Mutants of an antibody Fv modelled against a bacterial VOC family protein

Target, a bacterial VOC family protein: MKPGVTGIGGVFFKSDDPIKLTEWYKKHLNFKLDEQGYMNFSWRESDNPEMKGLTVWSPFPKDTEYFNPGGNSYMINYRVHELDKLLKQLREAGVEVDEKVEEYDYGKFAWIMDPEGNRVELWEPSDDANELFGAG

Starting Fv, with heavy (HC) and light (LC) chains each numbered sequentially: VH: QVQLQESGPGLVKPSETLSLTCTVSGFSQDVKIYHWVRQAPGKGLEWLGVIILRYFTNYNTPFTSRLTISVDTSKNQFSLKLSSVTAADTAVYYCARVLPGNNVHWGQGTLVTVSS VL: EIVLTQSPDFQSVTPKEKVTITCRASQSVNSRLHWYQQKPDQSPKLLIKHATTLVSGIPSRFSGSGSGTDFTLTINSLEAEDAATYYCQQSFGGPATFGQGTKLEIK

In silico complex, binder last:
Amino acid sequence: MKPGVTGIGGVFFKSDDPIKLTEWYKKHLNFKLDEQGYMNFSWRESDNPEMKGLTVWSPFPKDTEYFNPGGNSYMINYRVHELDKLLKQLREAGVEVDEKVEEYDYGKFAWIMDPEGNRVELWEPSDDANELFGAG
Amino acid sequence: QVQLQESGPGLVKPSETLSLTCTVSGFSQDVKIYHWVRQAPGKGLEWLGVIILRYFTNYNTPFTSRLTISVDTSKNQFSLKLSSVTAADTAVYYCARVLPGNNVHWGQGTLVTVSS
Amino acid sequence: EIVLTQSPDFQSVTPKEKVTITCRASQSVNSRLHWYQQKPDQSPKLLIKHATTLVSGIPSRFSGSGSGTDFTLTINSLEAEDAATYYCQQSFGGPATFGQGTKLEIK
């Protein structure tokens, strides 16, 4: 499979009052929030159904710096395949790629800027992420 | 330099809720993984749970009904609540943060005694 | 739950000797096995990450080996300051777990 996006890993956005907003979604749209106040949507790829996918919905405090230097009130996390190869391709194409790459046991993270000034988070889950997320 | 400091009451009565806060100094907004670990006097280390910011919380199986781990990113704090405590919950409680490359920083630990 | 069993539970050792501590996992944890040192009244200190990688600032006399289910921490030429309790820890999946600990004392 070629390097690239395999799904949406997270939808993040700024909120004036994240707790009040998440309670609104819980009450009116029946969101099942975890202890952090996040909504997690579990899914499976049609062509790799044994691998669990996860999309996180989460408001952030209005003053968060996590979306910087992006100019918008949101940031999308894309789940990707072959992140290191993808970053090489993006650099060769002249895409602004943050030098920061963070690796943890559950996966590797990188950040880029799109042409409209949005910061984009890229996440490659580890090969054994099913054990971390559970096999459900 | 990153430092973690546990704080909370050192004495908790049986059947009540143990509440601890871990304050993180030397802040990095890139750090996503926080753990709570405890150690009963004279015993080994026992993992309680992890919070992976924006993704999920996972708890050690014996604690799933009693333990809550949460975070307040505006204060650079994360917390632990353990309900219905008994003397078996007496321990030194540590918070820990996983940095990129899986380097781990530990707090100094705080002793919590469960006693009438 | 992945159970980690360390051996030995206790060892009394002479300075300058080579010390070997083993950790056996109840199922494969690939290379997601880490070694910690804990001295009395101190927080645990990470020595080895991902089975074999020495953490920056840790003396080169410490090394780790293994993958899957069988892991070893080695201290080449023990020093008096190495008297401590050592723990293996897995981060592969499910609840993270620690081994029961191995206490090293200096003769």

All structures and binding changes described here were computational predictions, not experimental observations.

1. Predicted binding after HC Leu99Met remained comparable to that of the starting Fv, which stayed as the template (the best design so far). In CDR-H3, the leucine only grazed target Tyr104, and the methionine only grazed target Glu103 and Tyr104. Exchanging similarly sized hydrophobic side chains probably mattered little at so marginal a contact.

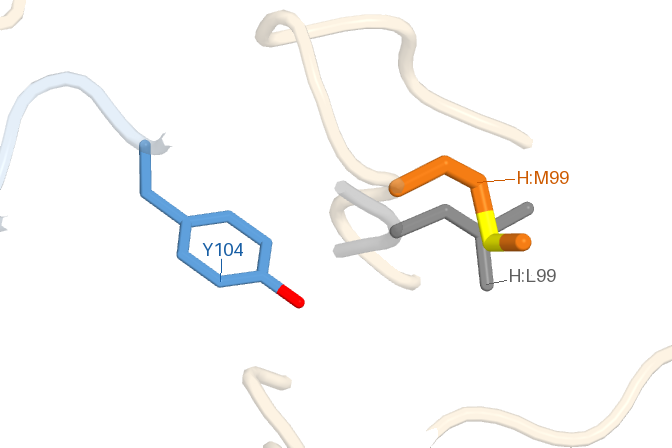
HC Leu99Met beside target Tyr104, with the old side chain in gray, the new one in orange and the target residue in blue. Dashes in these pictures mark polar contacts in a single prediction; some don't hold up in repeat predictions, and the text doesn't count them.

2. Computationally, the mutant carrying HC Ile33Leu bound far less favorably than the template. The CDR-H1 isoleucine had rested against target Tyr104 and Tyr106, whereas the mutant could not be placed reliably. Because the two side chains are isomers, the result suggested that this aromatic patch was sensitive to shape as well as hydrophobicity.

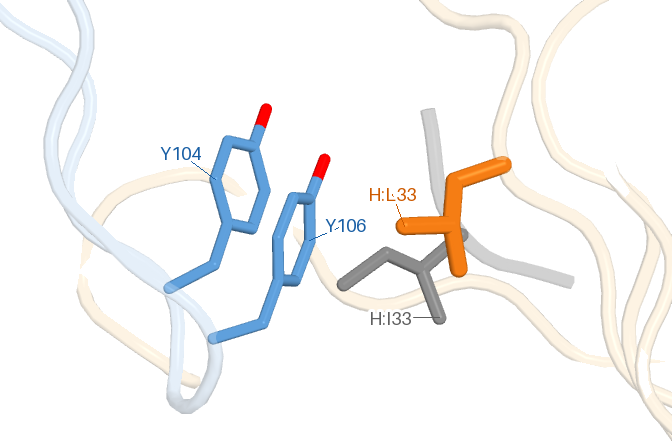
HC Ile33Leu overlaid on the template's pose, with target Tyr104 and Tyr106.

3. With HC Tyr59Gly, the modelled complex seemed much more loosely bound. The CDR-H2 tyrosine had lain against target Glu35, and no dependable binding geometry emerged without it. Glycine removes the whole ring and frees the backbone, and either effect could have contributed.

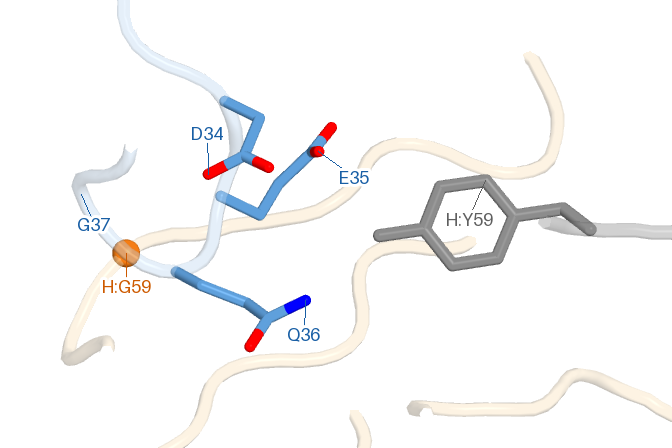
HC Tyr59Gly overlaid on the template's pose, with target Asp34, Glu35, Gln36 and Gly37.

4. When HC Pro100Val was introduced, predicted affinity fell sharply. The proline had packed against target Glu102 and Tyr104, but the mutant's position on the target was uncertain. Valine is also small and nonpolar, so the missing feature may have been the proline ring and its restraint of the CDR-H3 backbone.

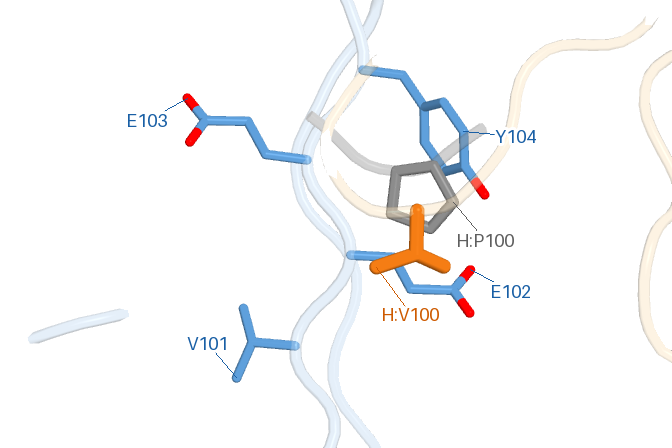
HC Pro100Val overlaid on the template's pose, with target Val101, Glu102, Glu103 and Tyr104.

5. Against the target, the HC Asp30Asn form was predicted to perform worse than the template. The CDR-H1 aspartate had made a salt bridge with target Lys100 and a backbone hydrogen bond to target Tyr104, while lying near the like-charged target Glu102. Losing the salt bridge may have outweighed any relief of repulsion, although the mutant gave no trustworthy pose in which to check this.

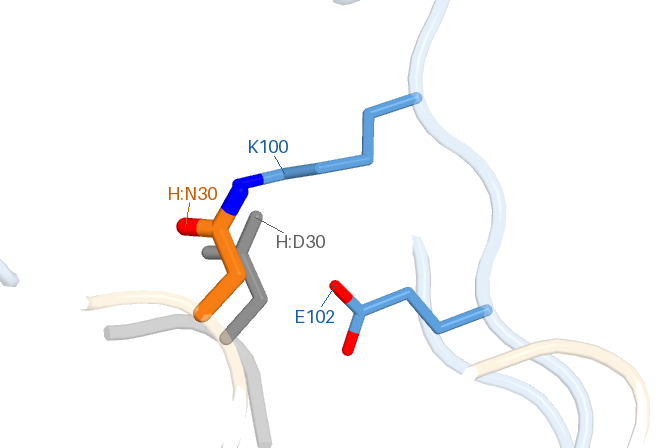
HC Asp30Asn overlaid on the template's pose, with target Lys100 and Glu102.

6. Modelled binding after LC Arg32Lys remained comparable, and the template was kept. Both CDR-L1 residues lay against target Asp105 and hydrogen-bonded to its backbone, but lysine lacked arginine's salt bridge with target Asp128. HC Asn102 also lost packing with target Tyr104 and a hydrogen bond to target Asp105. New contacts with that aspartate, a hydrogen bond from LC His34 and packing by LC Ser91, may have compensated.

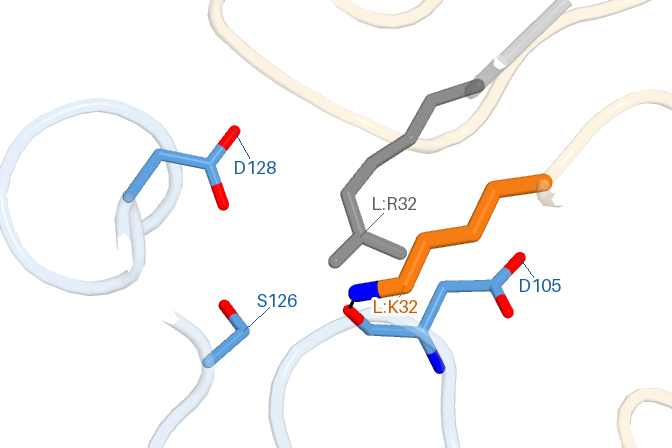
LC Arg32Lys with target Asp105, Ser126 and Asp128.

7. Computationally, the mutant carrying HC Arg54Asp bound unfavorably compared with the template. The CDR-H2 arginine had packed against target Tyr38 and Phe60 and made a backbone hydrogen bond to target Gln36, whereas aspartate scarcely reached the two rings. The Fv shifted, gaining contacts with target Glu65 and Asn68 but losing others with target Gln36 and Tyr66. A short, charged side chain was probably a poor match for this aromatic surface.

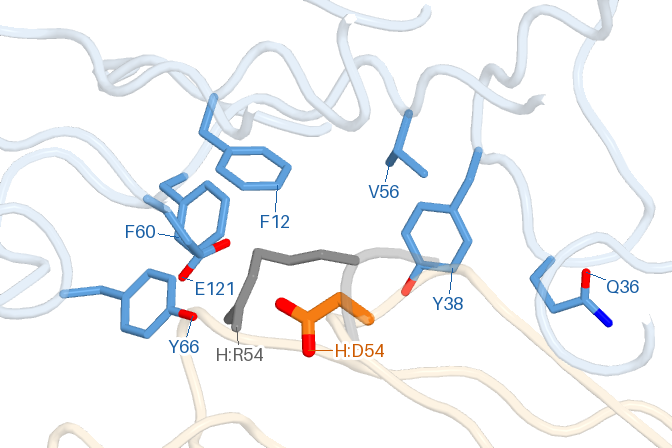
HC Arg54Asp with target residues including Gln36, Tyr38, Phe60 and Tyr66.

8. With HC Ile51Gln + HC Ile52Leu + LC Phe92Asn, the modelled complex seemed just as tightly bound, and the edits were not retained. The original residues had packed against target Gln36, Tyr106 and Asp128, respectively, while their replacements made only glancing contacts. The backbone hydrogen bond from HC position 52 to target Gln36 disappeared, as did the salt bridge from HC Asp30 to target Lys100. In possible compensation, HC Val50 met target Tyr106 and the LC Gly93 backbone hydrogen-bonded to target Asp128. The effects of the individual edits could not be separated.

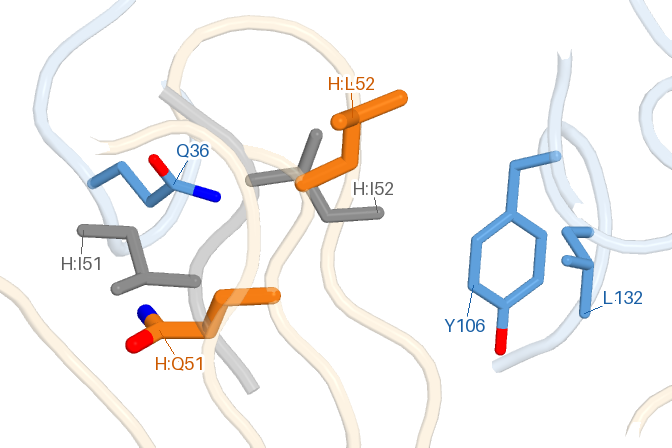
HC Ile51Gln + HC Ile52Leu with target Gln36, Tyr106 and Leu132.

9. When HC Ile33Tyr was introduced, predicted affinity dropped steeply. Isoleucine's packing against target Tyr104 and Tyr106 gave way to a complex with no well-defined arrangement. Tyrosine may have been too bulky, and together with the leucine mutant this pointed to a close fit around the β-branched isoleucine.

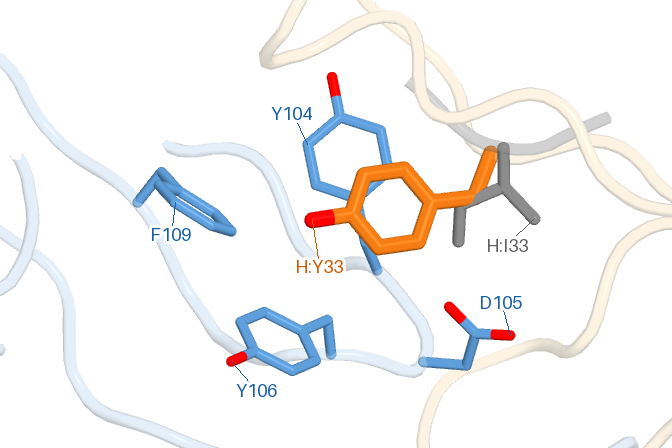
HC Ile33Tyr with target Tyr104, Asp105, Tyr106 and Phe109.

10. The HC Arg54Tyr form was predicted to perform better than the template and replaced it. Tyrosine kept arginine's packing against target Tyr38 and Phe60, extended it to target Pro61, and made backbone hydrogen bonds to target Tyr38 and Ser58 instead of Gln36. HC Tyr55 gained packing with target Phe12, and LC Ser91 with target Asp105, although other hydrogen bonds to target Gln36 and Tyr66 were lost. A broad ring plausibly suited this largely nonpolar patch better than either arginine or aspartate.

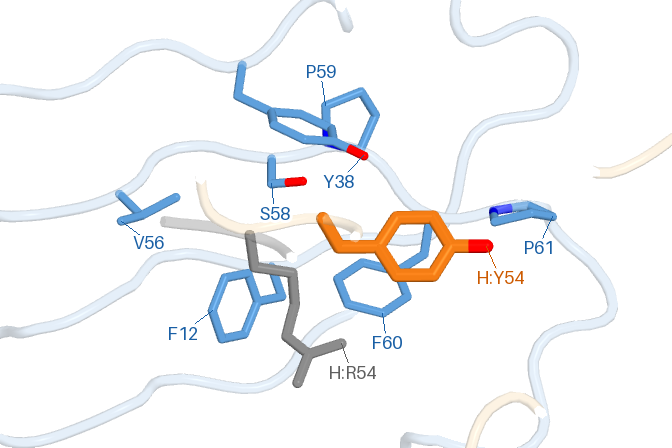
HC Arg54Tyr with target residues including Tyr38, Ser58, Phe60 and Pro61.

11. Predicted binding improved after HC Leu53Glu, and this mutant became the template. Leucine and glutamate each only brushed target Tyr38, so direct contacts did not explain the gain. Elsewhere, HC Tyr55 gained a backbone hydrogen bond to target Asn40, LC Arg32 a salt bridge with target Asp128, and LC His34 a hydrogen bond to target Asp105, while HC Tyr54 lost its packing with target Tyr38. The benefit may therefore have been indirect.

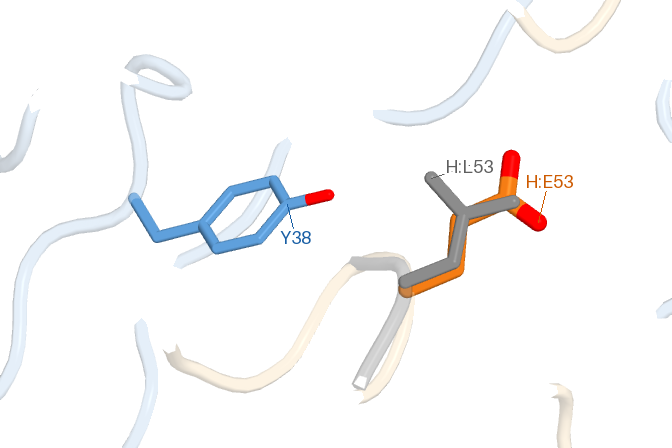
HC Leu53Glu with target Tyr38.

12. Computationally, the mutant carrying HC Gln29Asp + HC Asp30Ser + HC Val31Lys bound more favorably than the template and was carried forward. HC Asp29 kept the backbone hydrogen bond to target Lys100 and added a salt bridge with it, despite the nearby negative charge of target Glu102. HC Asp30 had by then been only lightly in contact with the target, and the same was true of serine. HC Lys31 preserved valine's backbone hydrogen bonds to target Glu102 and Tyr104 and its packing against target Tyr104 and Phe109. It also added a hydrogen bond to target Tyr66 and a salt bridge with target Glu121, while HC Asn102 lost a hydrogen bond to target Asp105. The two new charge pairs offered a likely explanation, but no edit was tested alone.

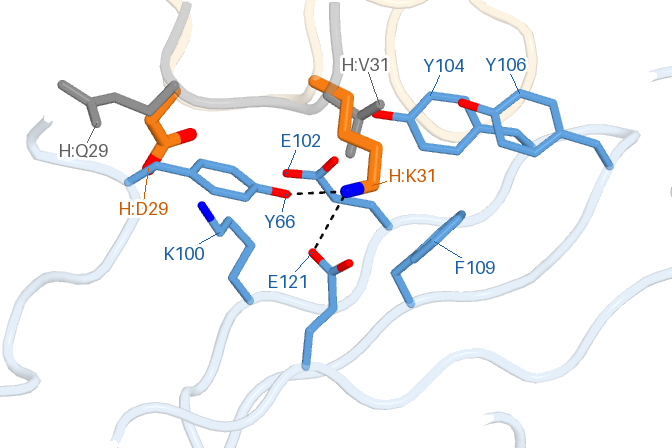
HC Gln29Asp + HC Val31Lys with target residues including Tyr66, Lys100, Glu102, Tyr104 and Glu121.

13. With LC Gly93Tyr, the modelled complex seemed about as tightly bound as before, leaving the template unchanged. The CDR-L3 glycine had hardly reached target Glu131, whereas tyrosine lay against it, and HC Asn102 recovered a hydrogen bond to target Asp105. Setting a ring against a flexible, charged side chain apparently added little.

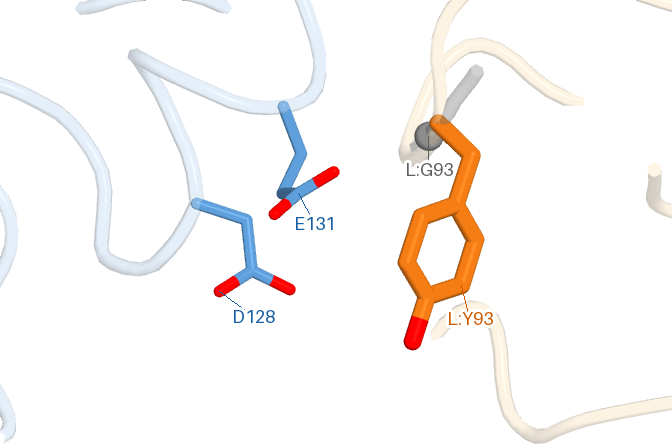
LC Gly93Tyr with target Asp128 and Glu131.

14. When HC Tyr55Asp was introduced, predicted affinity fell. The CDR-H2 tyrosine had packed against target Phe12, hydrogen-bonded to target Tyr66 and Glu121, and made a backbone hydrogen bond to target Asn40. Aspartate made only faint contacts. It was probably too short to span the site, and its charge may have been unwelcome in the vicinity of target Glu121.

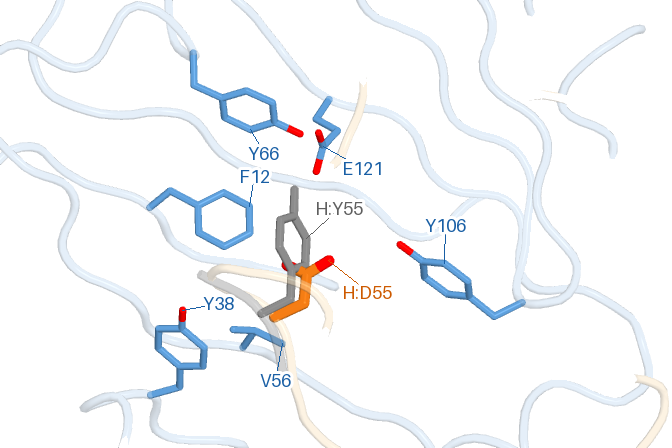
HC Tyr55Asp with target Phe12, Tyr38, Val56, Tyr66, Tyr106 and Glu121.

15. The LC Ser31Asn form was predicted to perform on a par with the template and was not adopted. Neither small polar residue made a persistent target contact from this CDR-L1 position, consistent with the neutral result. The neighboring LC Arg32 lost its salt bridge with target Asp128 at no evident cost.

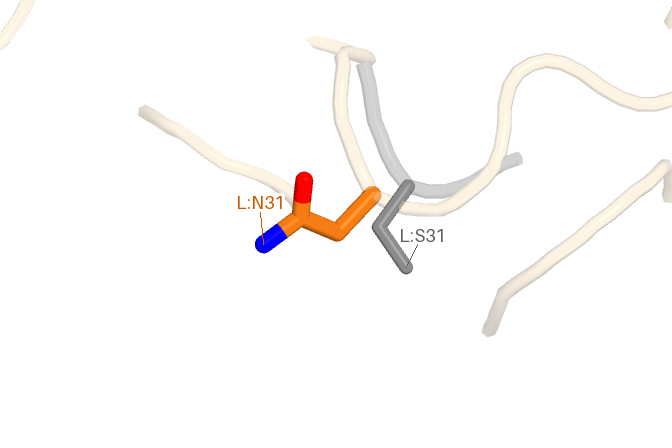
LC Ser31Asn, with no target residue near enough to be drawn.

The best design overall was mutant 12, which was predicted to bind far better than the starting Fv. It carried HC Gln29Asp + HC Asp30Ser + HC Val31Lys + HC Leu53Glu + HC Arg54Tyr.

Final Fv: VH: QVQLQESGPGLVKPSETLSLTCTVSGFSDSKKIYHWVRQAPGKGLEWLGVIIEYYFTNYNTPFTSRLTISVDTSKNQFSLKLSSVTAADTAVYYCARVLPGNNVHWGQGTLVTVSS VL: EIVLTQSPDFQSVTPKEKVTITCRASQSVNSRLHWYQQKPDQSPKLLIKHATTLVSGIPSRFSGSGSGTDFTLTINSLEAEDAATYYCQQSFGGPATFGQGTKLEIK

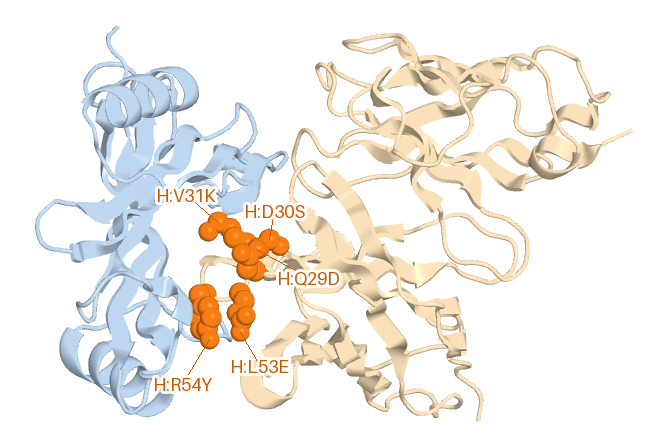
The whole final complex, with the target in pale blue, the Fv in pale orange and the side chains that differ from the start as orange spheres.

Against this target, the predictions favored close packing on aromatic surfaces combined with complementary charges. In CDR-H2, they favored tyrosine at HC 54, against target Phe60 and Pro61, and at HC 55, between target Phe12, Tyr66 and Glu121. They also favored keeping HC Tyr59 beside target Glu35, and glutamate over leucine at HC 53, the latter for no clear structural reason. Around target Tyr104, the preferred shapes were isoleucine at HC 33 and proline at HC 100. Aspartate at HC 29 and lysine at HC 31, paired with target Lys100 and Glu121, were favored as a set with serine at HC 30. The light chain surrounded target Asp105 with hydrogen bonds from LC Arg32, His34, His50 and Ser91, and lysine was tolerated at LC 32.

The predictions argued most strongly against reshaping HC Ile33 or HC Pro100 and against removing the side chain of HC Tyr59. They also disfavored aspartate at HC 54 or HC 55, and asparagine at HC 30 while that position supplied the salt bridge to target Lys100. The edits tried at the marginal positions HC 99, LC 31 and LC 93 brought no predicted advantage.